The target is a Tsi6 domain-containing protein from Nitrososphaerota, possibly a single domain of the full protein. Its binding site is largely helical, with a hydrophobic patch beside a stretch rich in tyrosine and arginine.

Target sequence: MDERIQKIMEEKIHESSSRSNEITSLVRSLGQVKNPNVFGQGIIIGRLYNSFYYQSRRILKRNPTEQEFSEFIQLLKEHENEFLEISFS

Starting design, a 93-residue minibinder: DDDEKEKIAYAAAMLILSADADDDEGIRKLVKKVAKIAVDAITKGKPKNAEEALEIIFKAAESLASDTDSEDVKIFVETFKENASKFMSFLLQ

The predicted pose of the binder on its target:
Amino acid sequence: MDERIQKIMEEKIHESSSRSNEITSLVRSLGQVKNPNVFGQGIIIGRLYNSFYYQSRRILKRNPTEQEFSEFIQLLKEHENEFLEISFS
Amino acid sequence: DDDEKEKIAYAAAMLILSADADDDEGIRKLVKKVAKIAVDAITKGKPKNAEEALEIIFKAAESLASDTDSEDVKIFVETFKENASKFMSFLLQ
């Protein structure tokens, strides 16, 4: 994975919990979300996925390769405790 | 009908909040404007299904991107649209 993109993705992972309040507010506004934590985790993972593709296109002027995508998934697994333990209820 | 309204709300929330991932100020401003347009349309009952909600979101994003000189914003909007289309197909199964 490109060093610049890896640094950006690590920063975004670390910031995940500090940017979770709006998700909690939406969960409360939608009423009966059956699994708030899975819903919020999906949004966080979605943010990281969108950013990964955006940064690849902005910086590298191409989509990530299959190998780069696999490295991104491994990065998420290495840091999963930083965003999978956030409470959204 | 309540099931379809719930699907619209979940899909829109997932997409709009997932788009708020970048620290670029121009992108953040665009996403907030798209969210306001989408929420307004959904609360007025304009979309009949999640596909119509997605079209509202995409049209708003395209319109706002066309009003800017920022290449980064334009790259973001195209990336968002492609990823959101794949994500919606998964959510609606």
């Amino acid at each position: 994975m490109d060093e610049r993109i890896q640094k950006i993705m690590e920063e975004k992972i670390h910031e995940s919990s500090s940017r979770s309040n709006e998700i909690t507010s939406l969960v409360r506004s939608l009423g009966q979300v059956k699994n708030p934590n899975v819903f919020g985790q999906g949004i966080i993972i979605g943010r990281l996925y969108n950013s990964f593709y955006y940064q690849s296109r902005r910086i590298l002027k191409r989509n990530p390769t299959e190998q780069e995508f696999s490295e991104f998934i491994q990065l998420l697994k290495e840091h999963e405790n930083e965003f999978l333990e956030i409470s959204f209820s | 009908d309540d099931d379809e309204k719930e699907k619209i709300a979940y899909a829109a929330a997932m997409l709009i909040l997932s788009a708020d991932a970048d620290d670029d100020e121009g992108i953040r401003k665009l996403v907030k404007k798209v969210a306001k347009i989408a929420v307004d349309a959904i609360t007025k009952g304009k979309p009949k299904n999640a596909e119509e909600a997605l079209e509202i979101i995409f049209k708003a994003a395209e319109s706002l991107a066309s009003d800017t000189d920022s290449e980064d914003v334009k790259i973001f909007v195209e990336t968002f649209k492609e990823n959101a289309s794949k994500f919606m197909s998964f959510l609606l199964q």

All structures and binding outcomes described here are computed, not measured. Each variant is made from the best design so far, called the baseline.

## Variant 1

L17->V and A21->I alter the end of binder helix 1 and the following loop. L17 packs against target I23, L26 and I43, and A21 against target R47. Judged against the baseline, the variant's predicted hold is looser. The pose shifts: V17 touches target I43 and R47, while I21 reaches N50, S51 and Y54. This rearrangement may be responsible, but neither change is isolated.

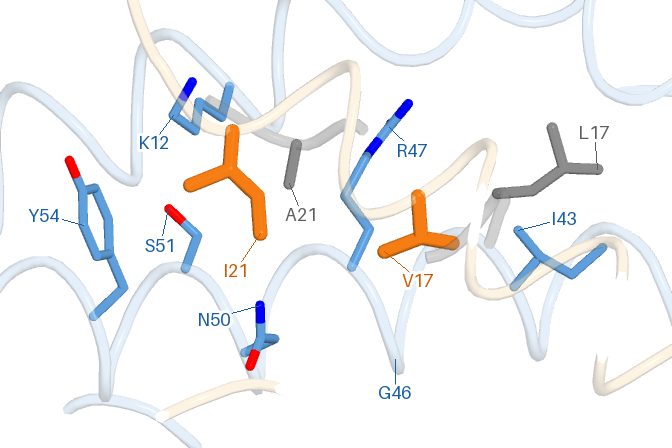
L17->V and A21->I near target I43, R47 and Y54, with old side chains gray, new ones orange and target residues blue. The close-ups each come from a single predicted structure, whose polar contacts are dashed; the discussion ignores those that don't recur across predictions.

## Variant 2

I27->E and D72->E replace binder residues resting on target Y54 and R58, respectively. The model suggests that the pair greatly hinders recognition. E27 hydrogen-bonds to Y54 and E72 forms a salt bridge with R58, but the cost of partly burying a charge beside the tyrosine may outweigh both.

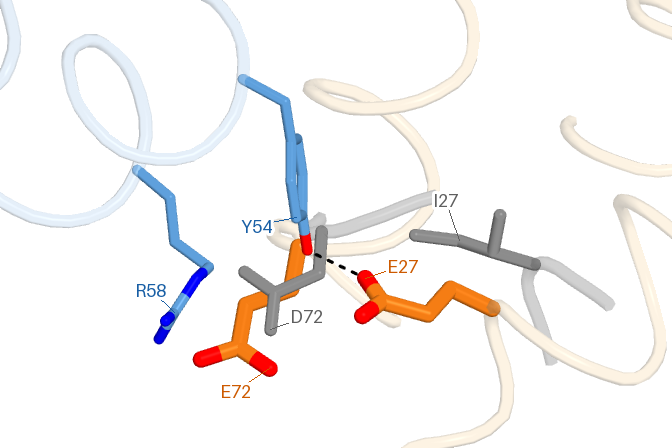
I27->E and D72->E with target Y54 and R58.

## Variant 3

I27->N and T79->N change two binder residues that touch target Y54; T79 also meets target Y53 and hydrogen-bonds to R57. Once they are introduced, the binder is predicted to be much weaker. No reliable pose emerges, though asparagine plausibly offers the tyrosines too little nonpolar surface.

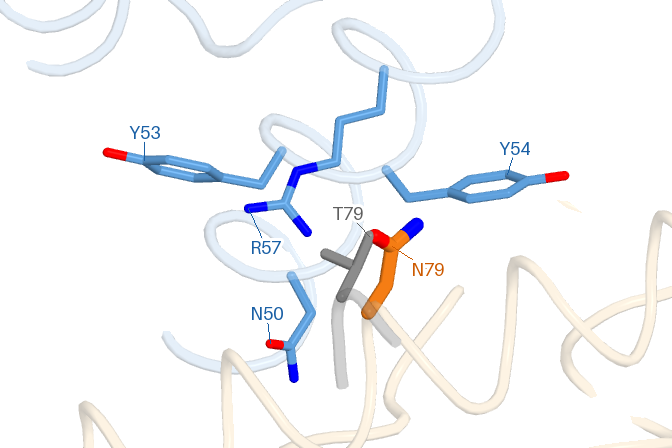
T79->N laid onto the baseline pose, near target Y53, Y54 and R57.

## Variant 4

L17->N replaces the binder's leucine on the hydrophobic patch, and D72->R its aspartate beside target R58. With both, the modelled binder holds the target less firmly. N17 only grazes target R47, and R72 brings a positive charge close to R58. Added polarity at the patch, charge repulsion or both could be responsible.

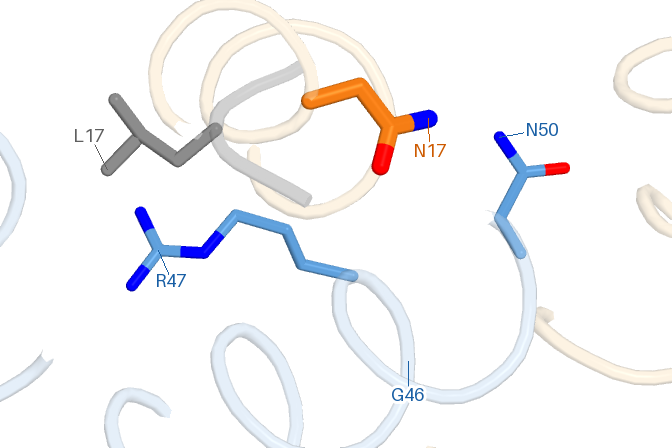
L17->N near target G46, R47 and N50, with the old binder laid onto the new pose.

## Variant 5

S18->W and F76->I alter the binder's contacts with target G46 and Y54, respectively. The pair is expected to weaken the complex greatly. The pose moves, W18 merely brushes target N50, and Y54 keeps contact with binder I76 but loses binder I27. Tryptophan may be too bulky for the close approach to G46.

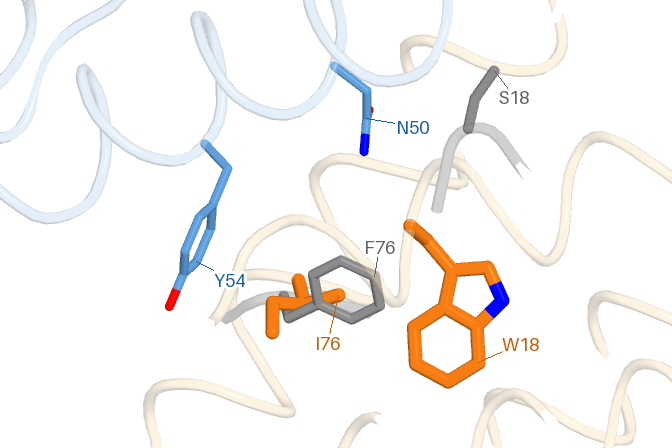
S18->W and F76->I near target N50 and Y54, with the old binder laid onto the new pose.

## Variant 6

I75->Q changes a residue of binder helix 4 that lies against target Y54 and R57. It sharply lowers predicted affinity. The binder can no longer be placed with confidence. As the only change, it suggests that hydrophobic packing here helps anchor the helix.

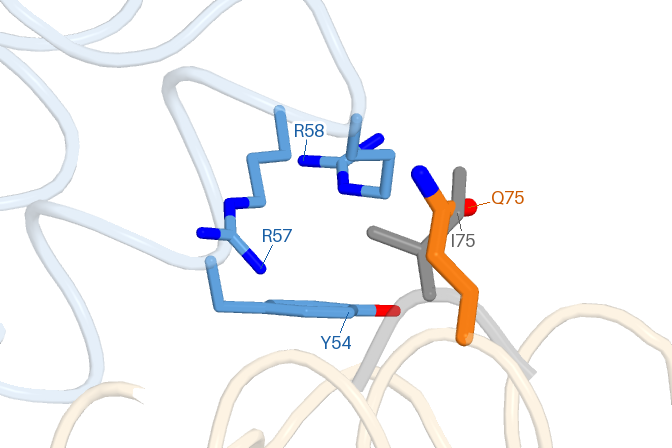
I75->Q with target Y54, R57 and R58.

## Variant 7

S18->V enlarges the binder residue facing target G46, and T79->K replaces the one among target Y53, Y54 and R57. Against the baseline, the computed hold is far looser. The pose is uncertain, so crowding at G46 and repulsion between lysine and R57 remain conjectures.

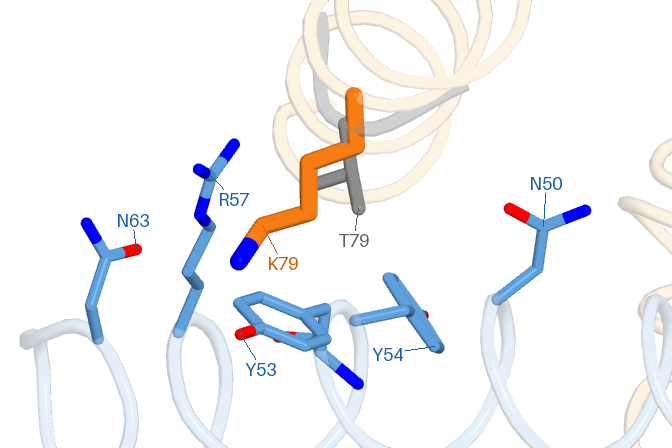
T79->K laid onto the baseline pose, near target Y53, Y54 and R57.

## Variant 8

T79->S removes a methyl group from that same binder threonine while keeping its hydroxyl. The model suggests that this hinders recognition. S79 makes only glancing contact with target N50, Y53 and Y54. Its hydrogen bond to target R57 is gone, as is that between binder N83 and target N50. The methyl probably both packs against the rings and orients the hydroxyl.

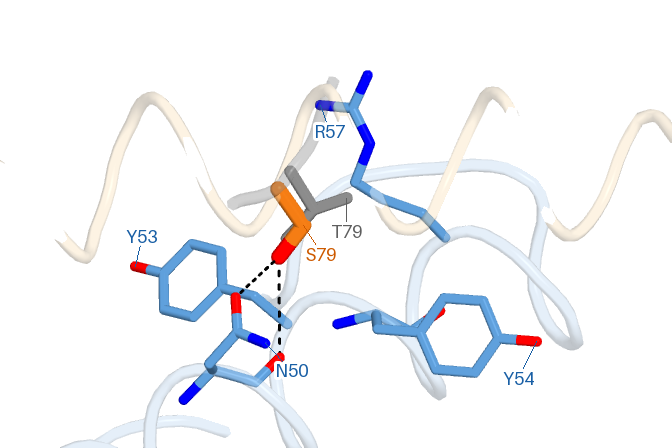
T79->S with target N50, Y53, Y54 and R57.

## Variant 9

I75->Y and N83->Y add aromatic rings to binder helix 4. I75 contacts target Y54 and R57, while N83 touches target Y49 and hydrogen-bonds to N50. Once both are introduced, predicted binding becomes much weaker. No dependable pose is found; the rings may not fit an already closely packed face.

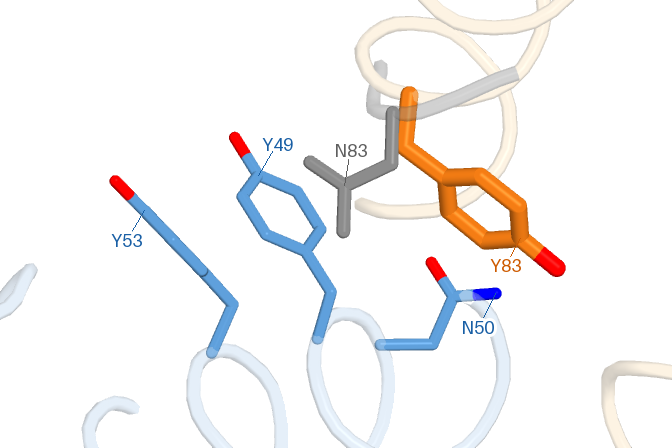
N83->Y laid onto the baseline pose, near target Y49, N50 and Y53.

## Variant 10

L17->I swaps the binder's leucine on target I23, L26 and I43 for its isomer. With it, the modelled binder holds the target about as firmly, and the starting design remains the baseline. I17 has no consistent target contact, so the contacts do not explain this tolerance.

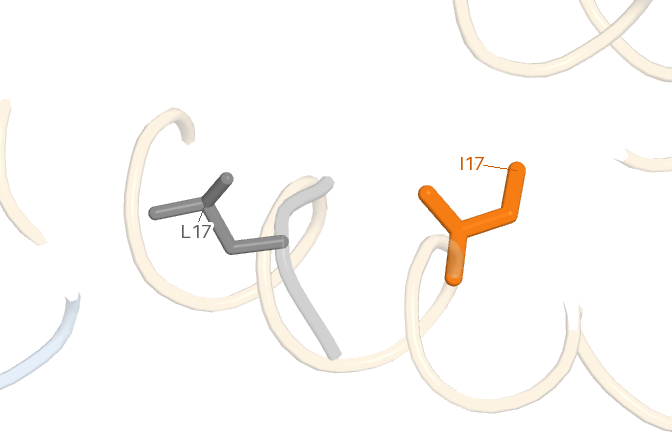
L17->I with the old binder laid onto the new pose and no target residue near enough to draw.

## Variant 11

D72->S and E82->K remove acidic groups from binder helix 4, where D72 touches target R58 and E82 forms a salt bridge with target R57. The changes are expected to weaken the complex greatly. The pose is unresolved, but lost charge complementarity with these arginines is a plausible cause.

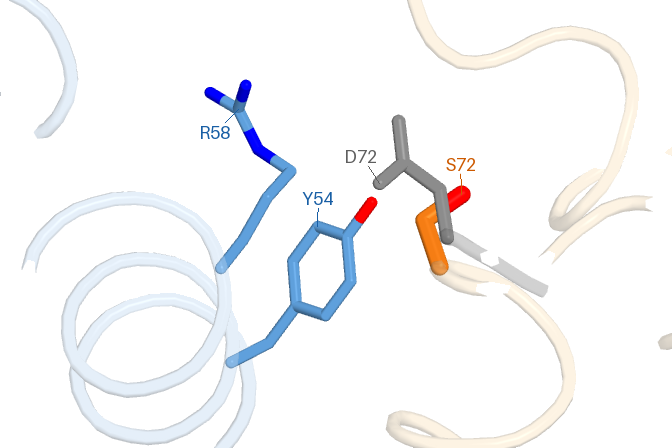
D72->S laid onto the baseline pose, near target Y54 and R58.

## Variant 12

Y10->E and M14->F lie in binder helix 1. Y10 contacts target V33 and F39, and M14 contacts target G42 and I43. Together the changes raise predicted affinity, and both enter the baseline. E10 retains V33, while F14 spans F39, G42 and I43. A flat ring may suit the surface left open by glycine, although neither change is tested alone.

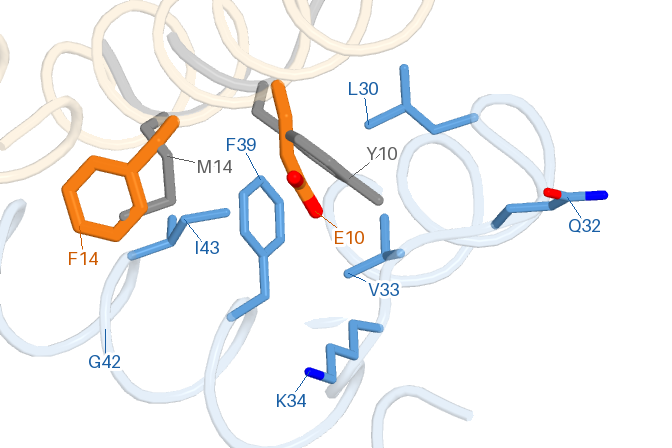
Y10->E and M14->F with target V33, F39, G42 and I43.

## Variant 13

L17->E introduces a charge where the baseline's leucine meets target L26 and I43. The variant's predicted hold is far looser than the baseline's. E17 forms a salt bridge with target R47 but lies against target I23 and I43 and near target E22, and binder F14 loses its packing. A carboxylate probably fits poorly among these hydrophobic and acidic neighbours.

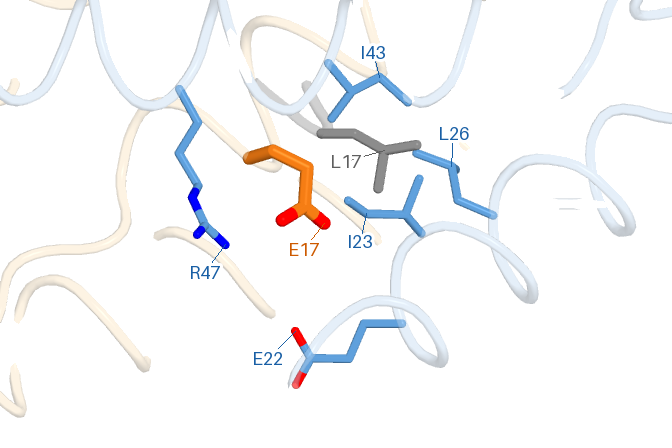
L17->E with target E22, I23, L26, I43 and R47.

## Variant 14

A19->P and D22->E alter the end of binder helix 1 and its loop. In the current baseline, A19 skims target N50, while D22 has a salt bridge to target R19 and a backbone hydrogen bond to target K12. The model suggests that the pair greatly hinders recognition. P19 meets target K12 and R47, and binder E22 keeps the R19 bridge but nears target E15 and E22. Proline may distort the helix end, since the pose shifts and binder F14 loses its contacts.

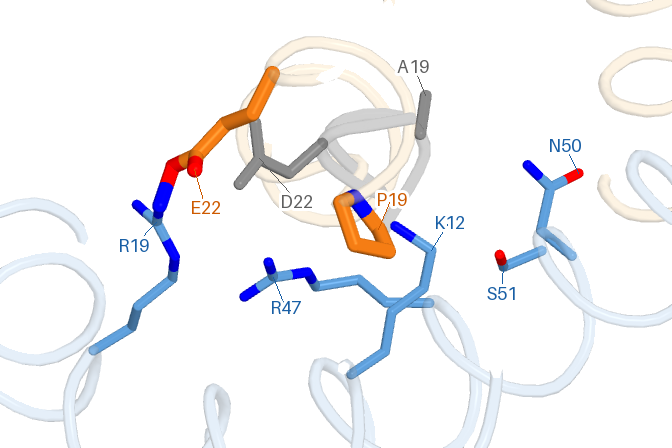
A19->P and D22->E with target K12, R19 and R47.

## Variant 15

D22->E alone lengthens the binder loop residue that engages target K12 and R19. Once it is introduced, the binder is predicted to be tighter, and the change is kept. Binder E22 forms a salt bridge with target K12, hydrogen-bonds to S51 and Q55, and rests against Y54. Binder D20 gains a salt bridge to target R47. The extra methylene likely supplies the needed reach, and the contrast with variant 14 implicates the proline there.

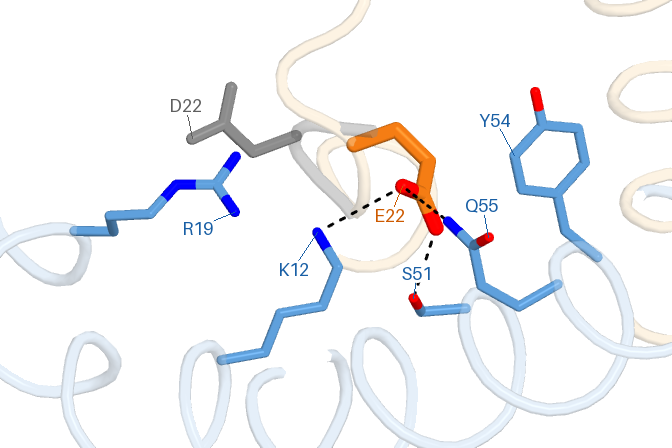
D22->E with target K12, R19, S51, Y54 and Q55.

## Variant 16

E6->Q and A9->K sit early in binder helix 1, where E6 touches target Q32 and A9 scarcely reaches target L30. The pair is expected to strengthen the complex, and both are kept. Q6 stays on Q32 and K9 packs against L30, while binder E10 and F87 pick up contacts with target V33 and G46, respectively. Lysine's long aliphatic stem or the reduced negative charge may help; the two changes are not separated.

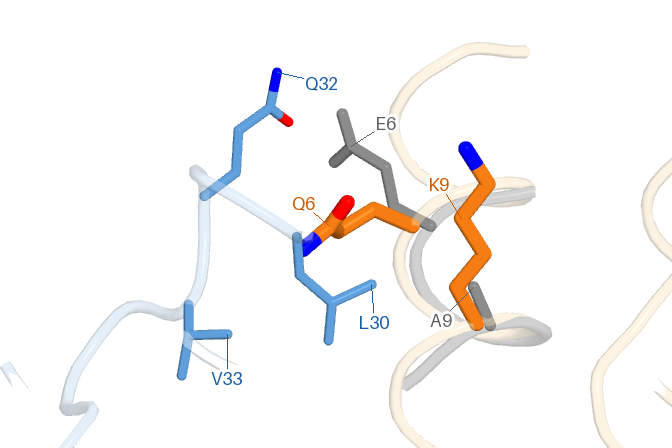
E6->Q and A9->K with target L30, Q32 and V33.

## Final design and target preferences

The best design is variant 16, which carries E6->Q, A9->K, Y10->E, M14->F and D22->E and is predicted to bind far better than the start.

Final sequence: DDDEKQKIKEAAAFLILSADAEDDEGIRKLVKKVAKIAVDAITKGKPKNAEEALEIIFKAAESLASDTDSEDVKIFVETFKENASKFMSFLLQ

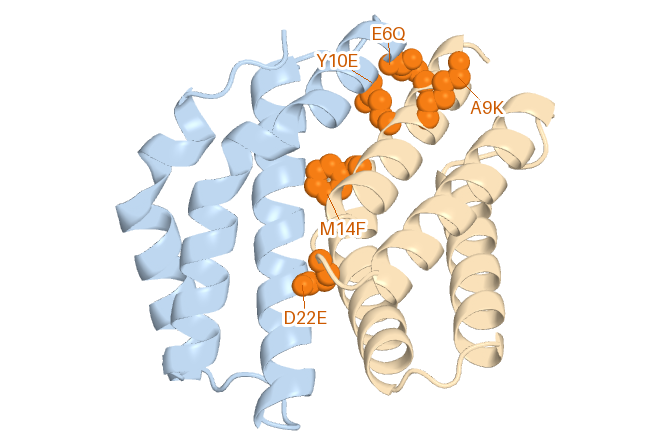
The final complex, with the target pale blue, the binder pale orange and side chains that differ from the start as orange spheres.

Along binder helix 1, the predictions favor nonpolar contact with the target's hydrophobic patch: phenylalanine at 14 (tested with E10), lysine at 9 (tested with Q6), and leucine or isoleucine at 17. In the loop, they favor glutamate at 22, long enough to reach target K12, S51 and Q55.

Around target Y53 and Y54, they favor hydrophobic I75 and methyl-bearing T79 on the binder, each supported by a single change. Paired changes suggest, less directly, keeping the binder's small S18, hydrophobic I27 and F76, hydrogen-bonding N83, and acidic D72 and E82 opposite the target's arginines.

The predictions disfavor a negative charge at binder position 17, polar replacements at 27 or 75, and probably bulk at 18, proline at 19 and positive charges facing target R57 and R58. A new salt bridge does not appear to compensate for disturbed hydrophobic packing.